# Nanobody substitutions against a CoA-binding protein

The target is a CoA-binding protein from a Betaproteobacteria bacterium, possibly a single domain of the full protein. The binder is a 117-residue nanobody (VHH), numbered sequentially along its chain rather than by an antibody convention.

Target sequence: MRTPTQMPTQLRLVPGQRIAVVGLSAKPDRPSYDVSRAMQRFGFEIVPVNPNFAGDDILGVRCVASVMDIVGAVDIVDCFRKSMDMPSVAREVVRMSPLPQVLWMQLGVASAEAREIAQATGIAVVEDQCIKIAYMNQQ

Starting nanobody: EVQLVESGGGLVQTGGSLRLSCTASGSISSINIMGWYRQVPGTQYELVAGIFRSGSIIYEDSVKGRFTISRDNAKNTLYLQMNSLKPEDTGMYYCAGSVPGRSGLSWGQGTQVTVSS

Predicted starting complex, target first:
């Protein structure tokens, strides 16, 4: 049984956690690629989610079109989408089974509506932060 | 506490093979990720191959088709079979894993792989 209560460790990043990266670009010079490659080097499992690259391999993993296409549990949904797109993403995320622990909006990404959608189901929300920097600061 | 000990490195000619082993002092079934990393002096560690708790396996592009990672949970051992070795595969190879109670990866001491032309 999942509880809606988030313990202090809800923002703790632990190697081996599975991260669905929404808006992950296949282009190596893009922030979504650079950050995700760094997280993979730190030991996180990356699942690329981007309809523009669905079916292609990104960082050695087959990219899917939607978080709804992912098989198995995801711990974190990490988003490199425009803030205006985030409510739509959050509506998909709250339909995942099981629910992820965190919806993470990267630097420059924040949406009160997306936050409210996710928080209503007990998902923790991070806005406007780089997950790579957050992990490095946690060390 | 889990300790990781690598073995199987050595000197081998181009085109040769080596099998690396990494034995954990505790149960590896509780480890979230286990992987092989390598380092060329003066550079960052590169993830060569990894097995995640989900069962997913990843390989660095330059080793795909030549290297095979595997895990034997009963023996608490992670393997890296390295075939068709090239001089650019030369480096220090480390076993690493995420263990309970640690916020980062735990690392073995490394095993040297040297591929001569």
């Amino acid at each position: 049984m999942r509880t809606p209560t988030q313990m202090p460790t809800q923002l703790r990043l632990v190697p081996g956690q599975r991260i669905a990266v929404v808006g992950l670009s296949a282009k190596p010079d893009r922030p979504s690629y650079d950050v995700s490659r760094a997280m993979q080097r730190f030991g996180f499992e990356i699942v690329p989610v981007n309809p523009n690259f669905a079916g292609d391999d990104i960082l050695g993993v087959r990219c899917v079109a939607s978080v709804m296409d992912i098989v198995g549990a995801v711990d974190i949904v990490d988003c490199f989408r425009k803030s205006m797109d985030m409510p739509s993403v959050a509506r998909e995320v709250v339909r995942m089974s099981p629910l992820p622990q965190v919806l993470w909006m990267q630097l420059g990404v924040a949406s009160a509506e997306a936050r409210e959608i996710a928080q209503a189901t007990g998902i923790a929300v991070v806005e406007d932060q780089c997950i790579k920097i957050a992990y490095m600061n946690q060390q | 506490e889990v300790q990781l000990v690598e073995s199987g490195g050595g000197l081998v000619q181009t085109g040769g093979s080596l099998r690396l082993s990494c034995t954990a002092s505790g149960s590896i079934s509780s480890i979230n990720i286990m992987g092989w990393y390598r380092q060329v002096p003066g550079t960052q560690y590169e993830l060569v191959a990894g097995i995640f708790r989900s069962g997913s396996i990843i390989y660095e592009d330059s080793v795909k088709g030549r290297f095979t990672i595997s895990r034997d949970n009963a023996k608490n051992t992670l393997y890296l079979q390295m075939n068709s070795l090239k001089p650019e595969d030369t480096g220090m190879y480390y076993c690493a894993g995420s263990v309970p109670g640690r916020s980062g990866l735990s690392w073995g001491q490394g095993t040297q792989v040297t591929v001569s032309s």

The site on the target includes a loop at V14 to Q17, a helix carrying Q40, R41 and F42, and the stretch through G43 and F44 into a strand at E45. Target D57, G60, V61, D75 and the C-terminal Y135 and Q139 also belong to it.

All structures and outcomes here come from computer models of the complex, and none is measured. Each mutant is made from, and compared with, the baseline, meaning the best design so far. Substitutions are always in the binder.

## S98R

S98R is worth a look, because it is predicted to impair binding severely. Binder S98, in CDR3, rests against target P15 and hydrogen-bonds to its backbone. With arginine, the model finds no reliable placement for the nanobody. A long, charged side chain probably has no room so close to the loop. S98 stays.

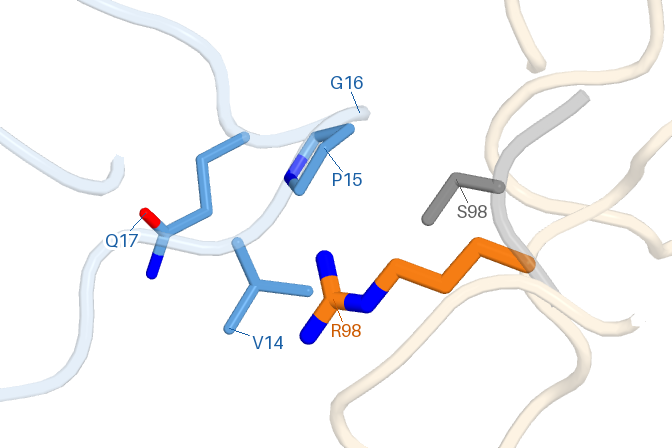
S98R beside target V14, P15, G16 and Q17, with the old side chain in gray, the new one in orange and target residues in blue. Dashes in these pictures mark polar contacts in a single prediction; only those that persist from model to model count as bonds in the text.

## R102Q

With R102Q, the binder is predicted to hold the target more firmly. Binder R102, in CDR3, only grazes target V14, and glutamine grazes V14 and P15. Such light contact explains little, though a neutral side chain may sit more comfortably than a charged one beside these nonpolar residues. R102Q enters the baseline.

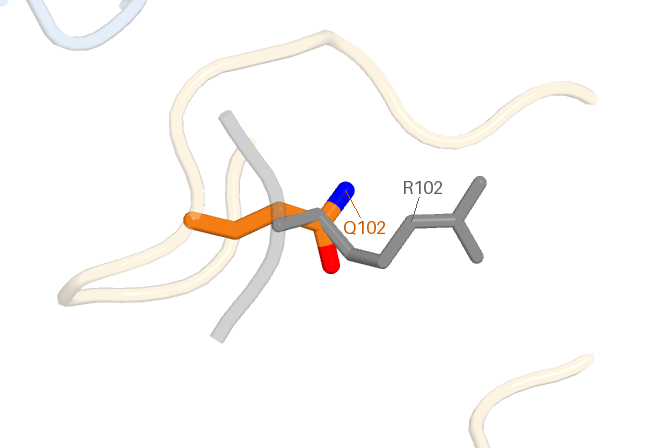
R102Q, with no target residue near enough to be drawn.

## I58P + S98K

In our computational screen, I58P + S98K is predicted to weaken binding greatly. In the baseline, CDR2 residue I58 leans on target Q40 and binder S98 engages target P15. The mutant has no dependable pose. Lysine may crowd the loop, as suspected for arginine, while proline may distort the binder's strand. Their effects cannot be separated, and neither is kept.

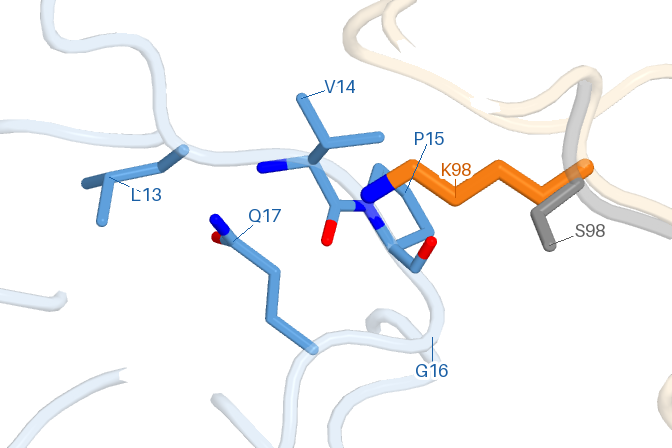
S98K, laid onto the earlier design's pose, with target L13 through Q17.

## I31F + S98A

I31F + S98A improves predicted binding. Binder position 31, in CDR1, makes no lasting target contact as either residue. Alanine at binder 98 gives up the hydrogen bond but still lies against target P15, and its methyl group suits the nonpolar proline ring. Elsewhere, binder I33 gains contact with P15 and binder K64 forms a salt bridge with target D57. Neither substitution can be credited alone, and both enter the baseline.

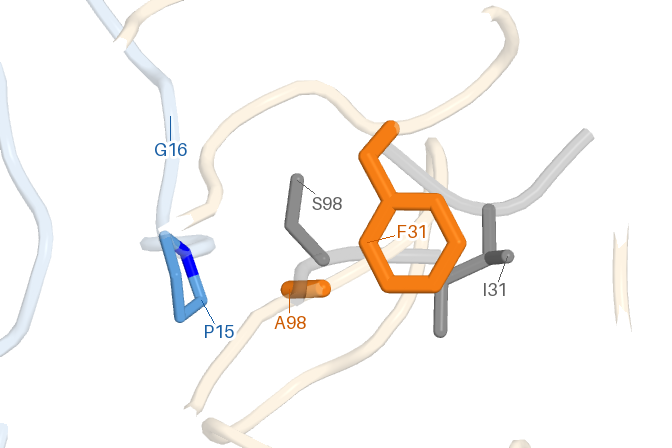
S98A and I31F, with target P15 and G16.

## F52L

Consider F52L. Relative to the baseline, predicted affinity is sharply lowered. Binder F52, in CDR2, lies against target F44 and E45, whereas the leucine mutant cannot be placed with confidence. Leucine is still hydrophobic, so the patch seems to need the breadth or flatness of the ring as well. F52 stays.

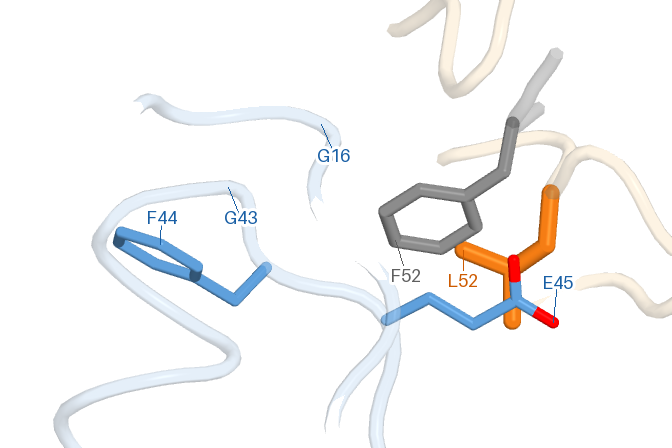
F52L near target G16, G43, F44 and E45.

## F52L + G101N

With the change F52L + G101N, the modelled hold on the target is far looser. The ring that meets target F44 and E45 is again removed, and CDR3 residue G101, which brushes target V14, gains a side chain. No trustworthy pose emerges. F52L does this by itself, so we learn only that G101N does not rescue it. Both are dropped.

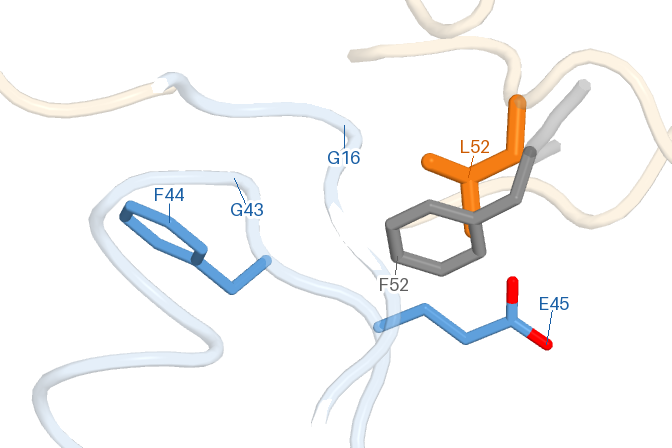
F52L from the double mutant, with target G16, G43, F44 and E45.

## S56A

S56A is of interest because it leaves predicted binding about where it was. Binder S56, in CDR2, hydrogen-bonds to target E45, which alanine only skims. That bond appears dispensable, perhaps because binder S54 also serves the same glutamate. The baseline keeps S56.

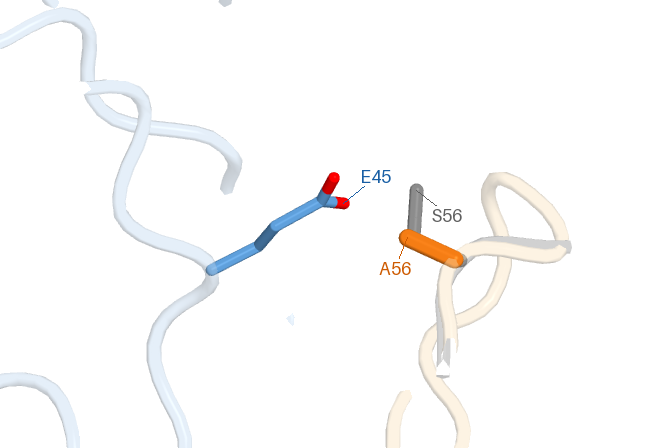
S56A beside target E45.

## F52G

With F52G, the binder is expected to hold the target much less firmly. Glycine removes the whole side chain that covers target F44 and E45, and the model settles on no convincing complex. Together with F52L, this suggests the phenyl ring is an anchor. The substitution is discarded.

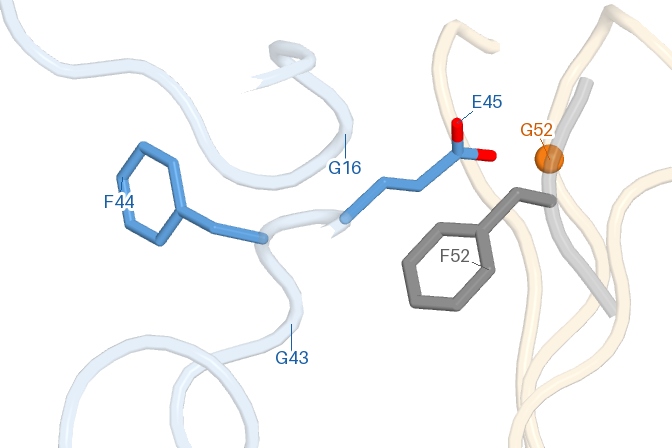
F52G near target G16, G43, F44 and E45.

## M34L

In the screen, M34L is predicted to strengthen binding. Neither residue at this CDR1 position contacts the target consistently, and binder Y37 even loses its hydrogen bond to the backbone of target R41. The contacts do not explain the gain. This position usually faces the nanobody core, so leucine may help indirectly by supporting the loops. M34L enters the baseline.

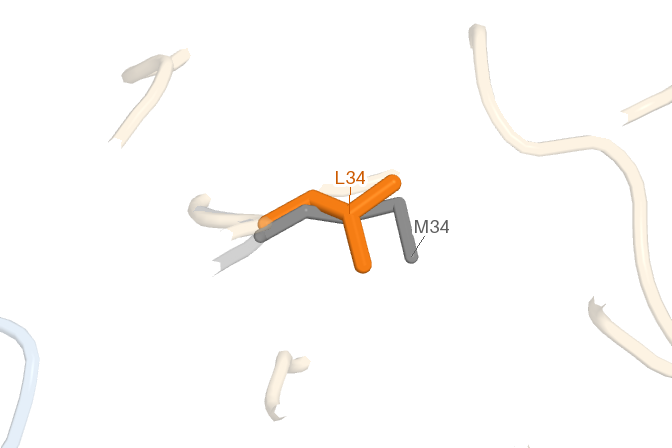
M34L, with no target residue within drawing range.

## S54N + Y59L

S54N + Y59L greatly weakens predicted binding. In CDR2, asparagine preserves the hydrogen bond from position 54 to target E45, while leucine loses the faint contact of Y59 with target G60. Binder F52 gains contact with target G16, but binder Y37, L47 and I58 lose their packing against target R41, Q40 and V61, respectively. That wider loosening may account for the result, though it cannot be assigned to either substitution. Neither is kept.

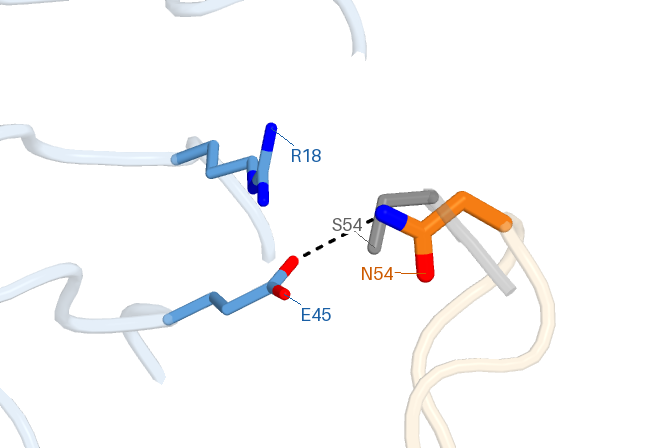
S54N with target R18 and E45.

## S103G + L105R

Consider S103G + L105R, for which computed affinity falls far below the baseline's. In CDR3, the backbone of S103 hydrogen-bonds to target Y135 and Q139. Binder L105, which starts out against target P15, by now sits against F42 and G43. The mutant yields no reliable pose. Glycine could loosen the loop, and arginine brings charge to a nonpolar patch, so either could be responsible. Both are dropped.

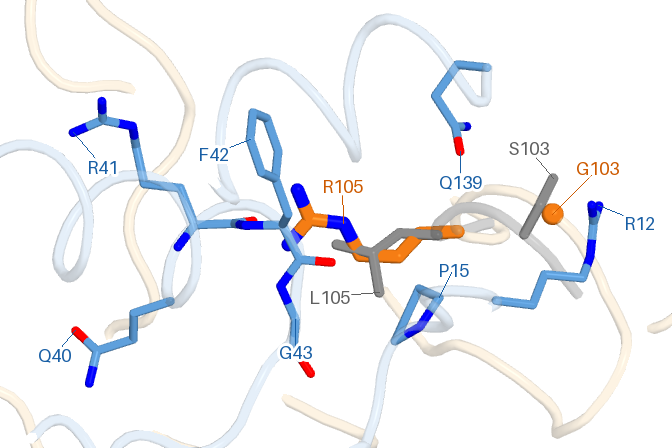
L105R and S103G, laid onto the earlier design's pose, with target residues including P15, R41, F42, G43 and Q139.

## F52H + G104A

The change F52H + G104A gives a looser predicted hold. Histidine at binder 52 keeps contact with target E45 but loses F44, and binder K64 no longer packs against target G60. In CDR3, A104 skims target P15, Y135 and Q139 just as glycine does. A smaller, more polar ring may be only a partial replacement for phenylalanine, although G104A could also contribute. The baseline is unchanged.

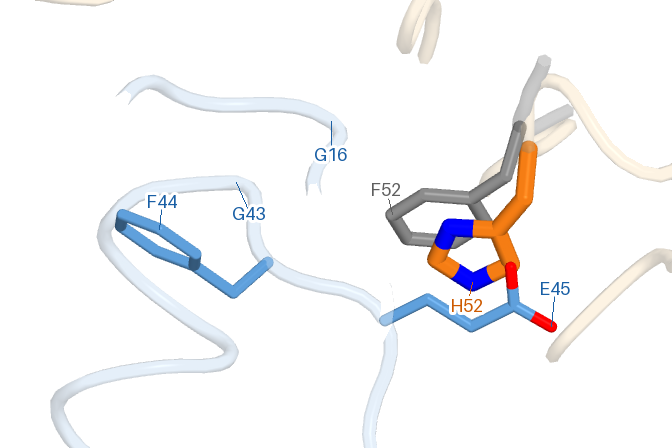
F52H near target G16, G43, F44 and E45.

## R53N

R53N is worth a look, because it hardly moves predicted binding. Binder R53, in CDR2, forms a salt bridge with target D75, and asparagine makes no persistent contact. Exposed ion pairs often gain little over interacting with water, which may be the case here. R53 stays.

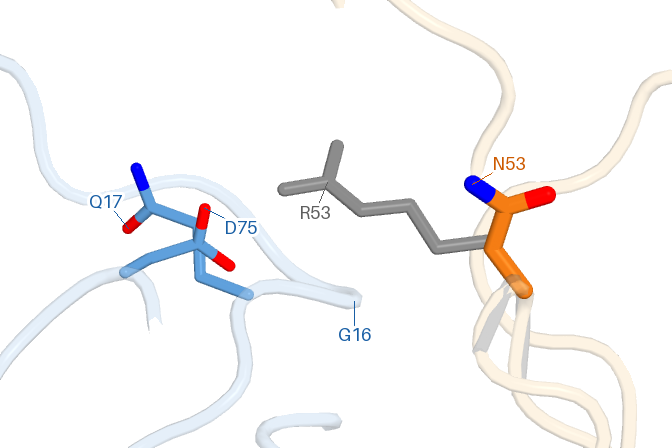
R53N with target G16, Q17 and D75.

## L105V

With L105V, the modelled binder holds the target far less firmly. The pose shifts, and the shorter side chain meets target P15 instead of F42 and G43. Binder N32 and Q44 gain contacts with target G16 and F42, and binder L47 forms a backbone hydrogen bond with target R41. However, binder Y37 loses its packing against R41, Q44 its hydrogen bond to R41, and L47 its packing against target Q40. Leucine's reach seems to help seat the framework on the helix. L105 stays.

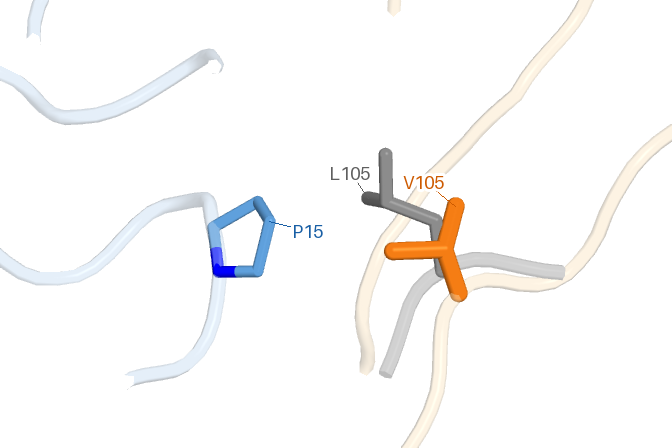
L105V with target P15, the old binder laid onto the new pose.

## Q102L

In the screen, Q102L is predicted to weaken binding. Like glutamine, leucine only brushes target V14 and P15, and binder Y37 regains its hydrogen bond to the R41 backbone of the target, so contacts do not account for the loss. Since glutamine outperforms both arginine and leucine, this largely exposed position may prefer a neutral, polar residue. Q102 stays.

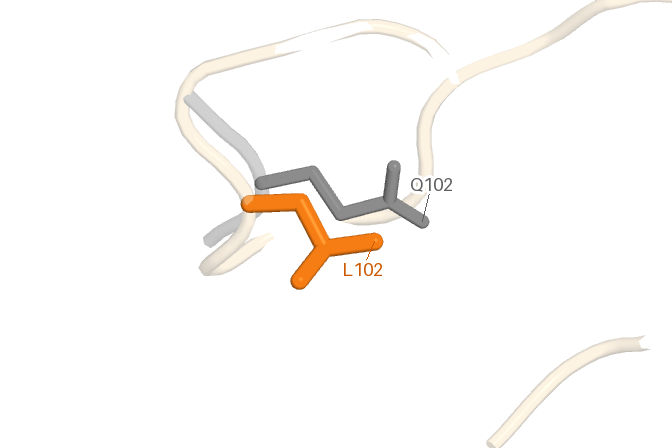
Q102L, with no target residue close enough to appear.

## L105Y

L105Y severely weakens predicted binding. Where binder L105 fits against target F42 and G43, tyrosine leaves the model without a credible pose. With valine also faring badly, the space appears closely matched to leucine in size and shape. The substitution is discarded.

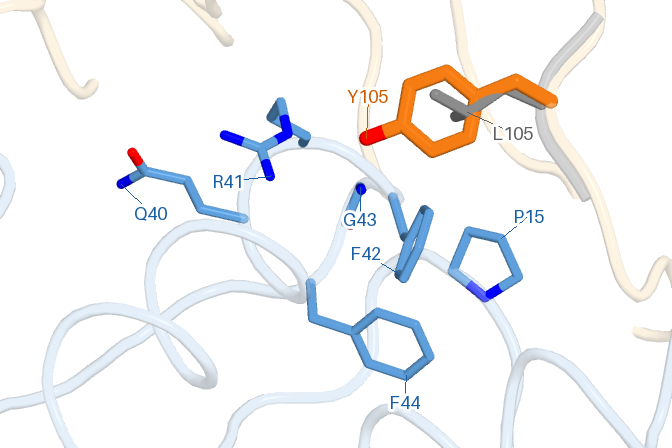
L105Y, laid onto the earlier design's pose, with target P15 and Q40 through F44.

## I33V

Consider I33V, which neither raises nor lowers predicted affinity appreciably. Valine at this CDR1 position keeps isoleucine's contacts with target P15 and G16 and adds G43. Binder Y37 recovers its hydrogen bond to target R41, and binder I58 trades target V61 for Q40. Binder E46 loses its salt bridge with R41, while binder D61 moves away from the like-charged target D57. These changes may offset one another. I33 stays.

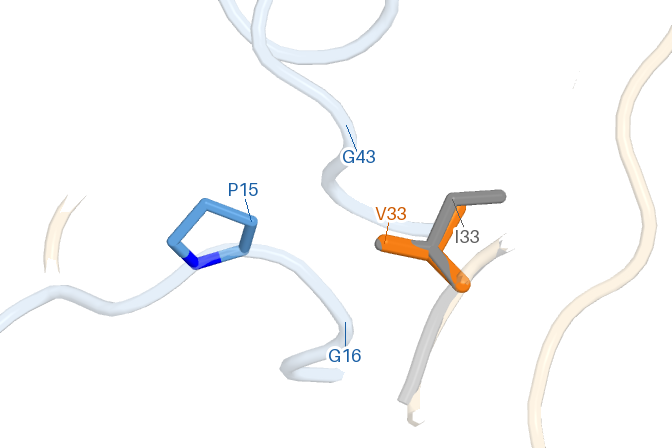
I33V with target P15, G16 and G43.

## The final design and the target's preferences

The best design carries I31F + M34L + S98A + R102Q. It is predicted to bind far better than the starting nanobody, and its interface is modelled with confidence.

Final nanobody: EVQLVESGGGLVQTGGSLRLSCTASGSISSFNILGWYRQVPGTQYELVAGIFRSGSIIYEDSVKGRFTISRDNAKNTLYLQMNSLKPEDTGMYYCAGAVPGQSGLSWGQGTQVTVSS

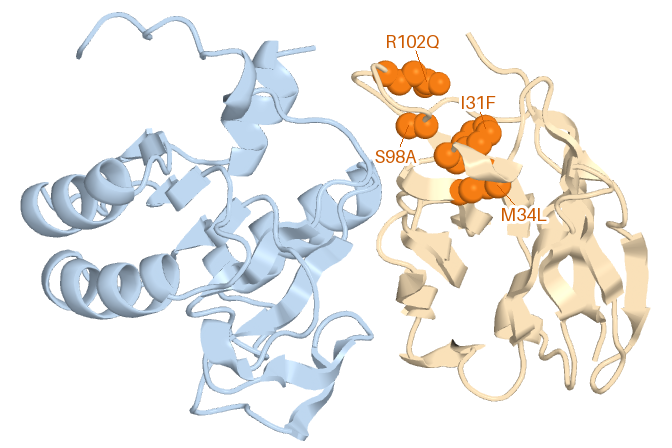
The whole final complex, with the target in pale blue, the binder in pale orange and the side chains that differ from the start as orange spheres.

The predictions favor phenylalanine at binder 52, against target F44 and E45, and leucine at binder 105, against target F42 and G43. Beside target P15, they favor a small residue such as alanine at binder 98 and accept isoleucine or valine at binder 33. Away from close contact, they favor glutamine at binder 102 and leucine at 34. F31 is supported only in combination with A98.

Around this center, the modelled interface has binder Y37, Q44 and E46 at target R41, and binder L47 at Q40. Binder S54 hydrogen-bonds to target E45, binder K64 pairs with target D57, and the backbone of binder S103 reaches target Y135 and Q139. None of these positions is tested alone, so they are sensible to preserve. The side chains of binder R53 and S56 each appear optional.

The predictions argue against long, positively charged residues at binder 98, smaller replacements for F52, a shorter or bulkier residue at 105, and changes that pull the framework away from target Q40 and R41.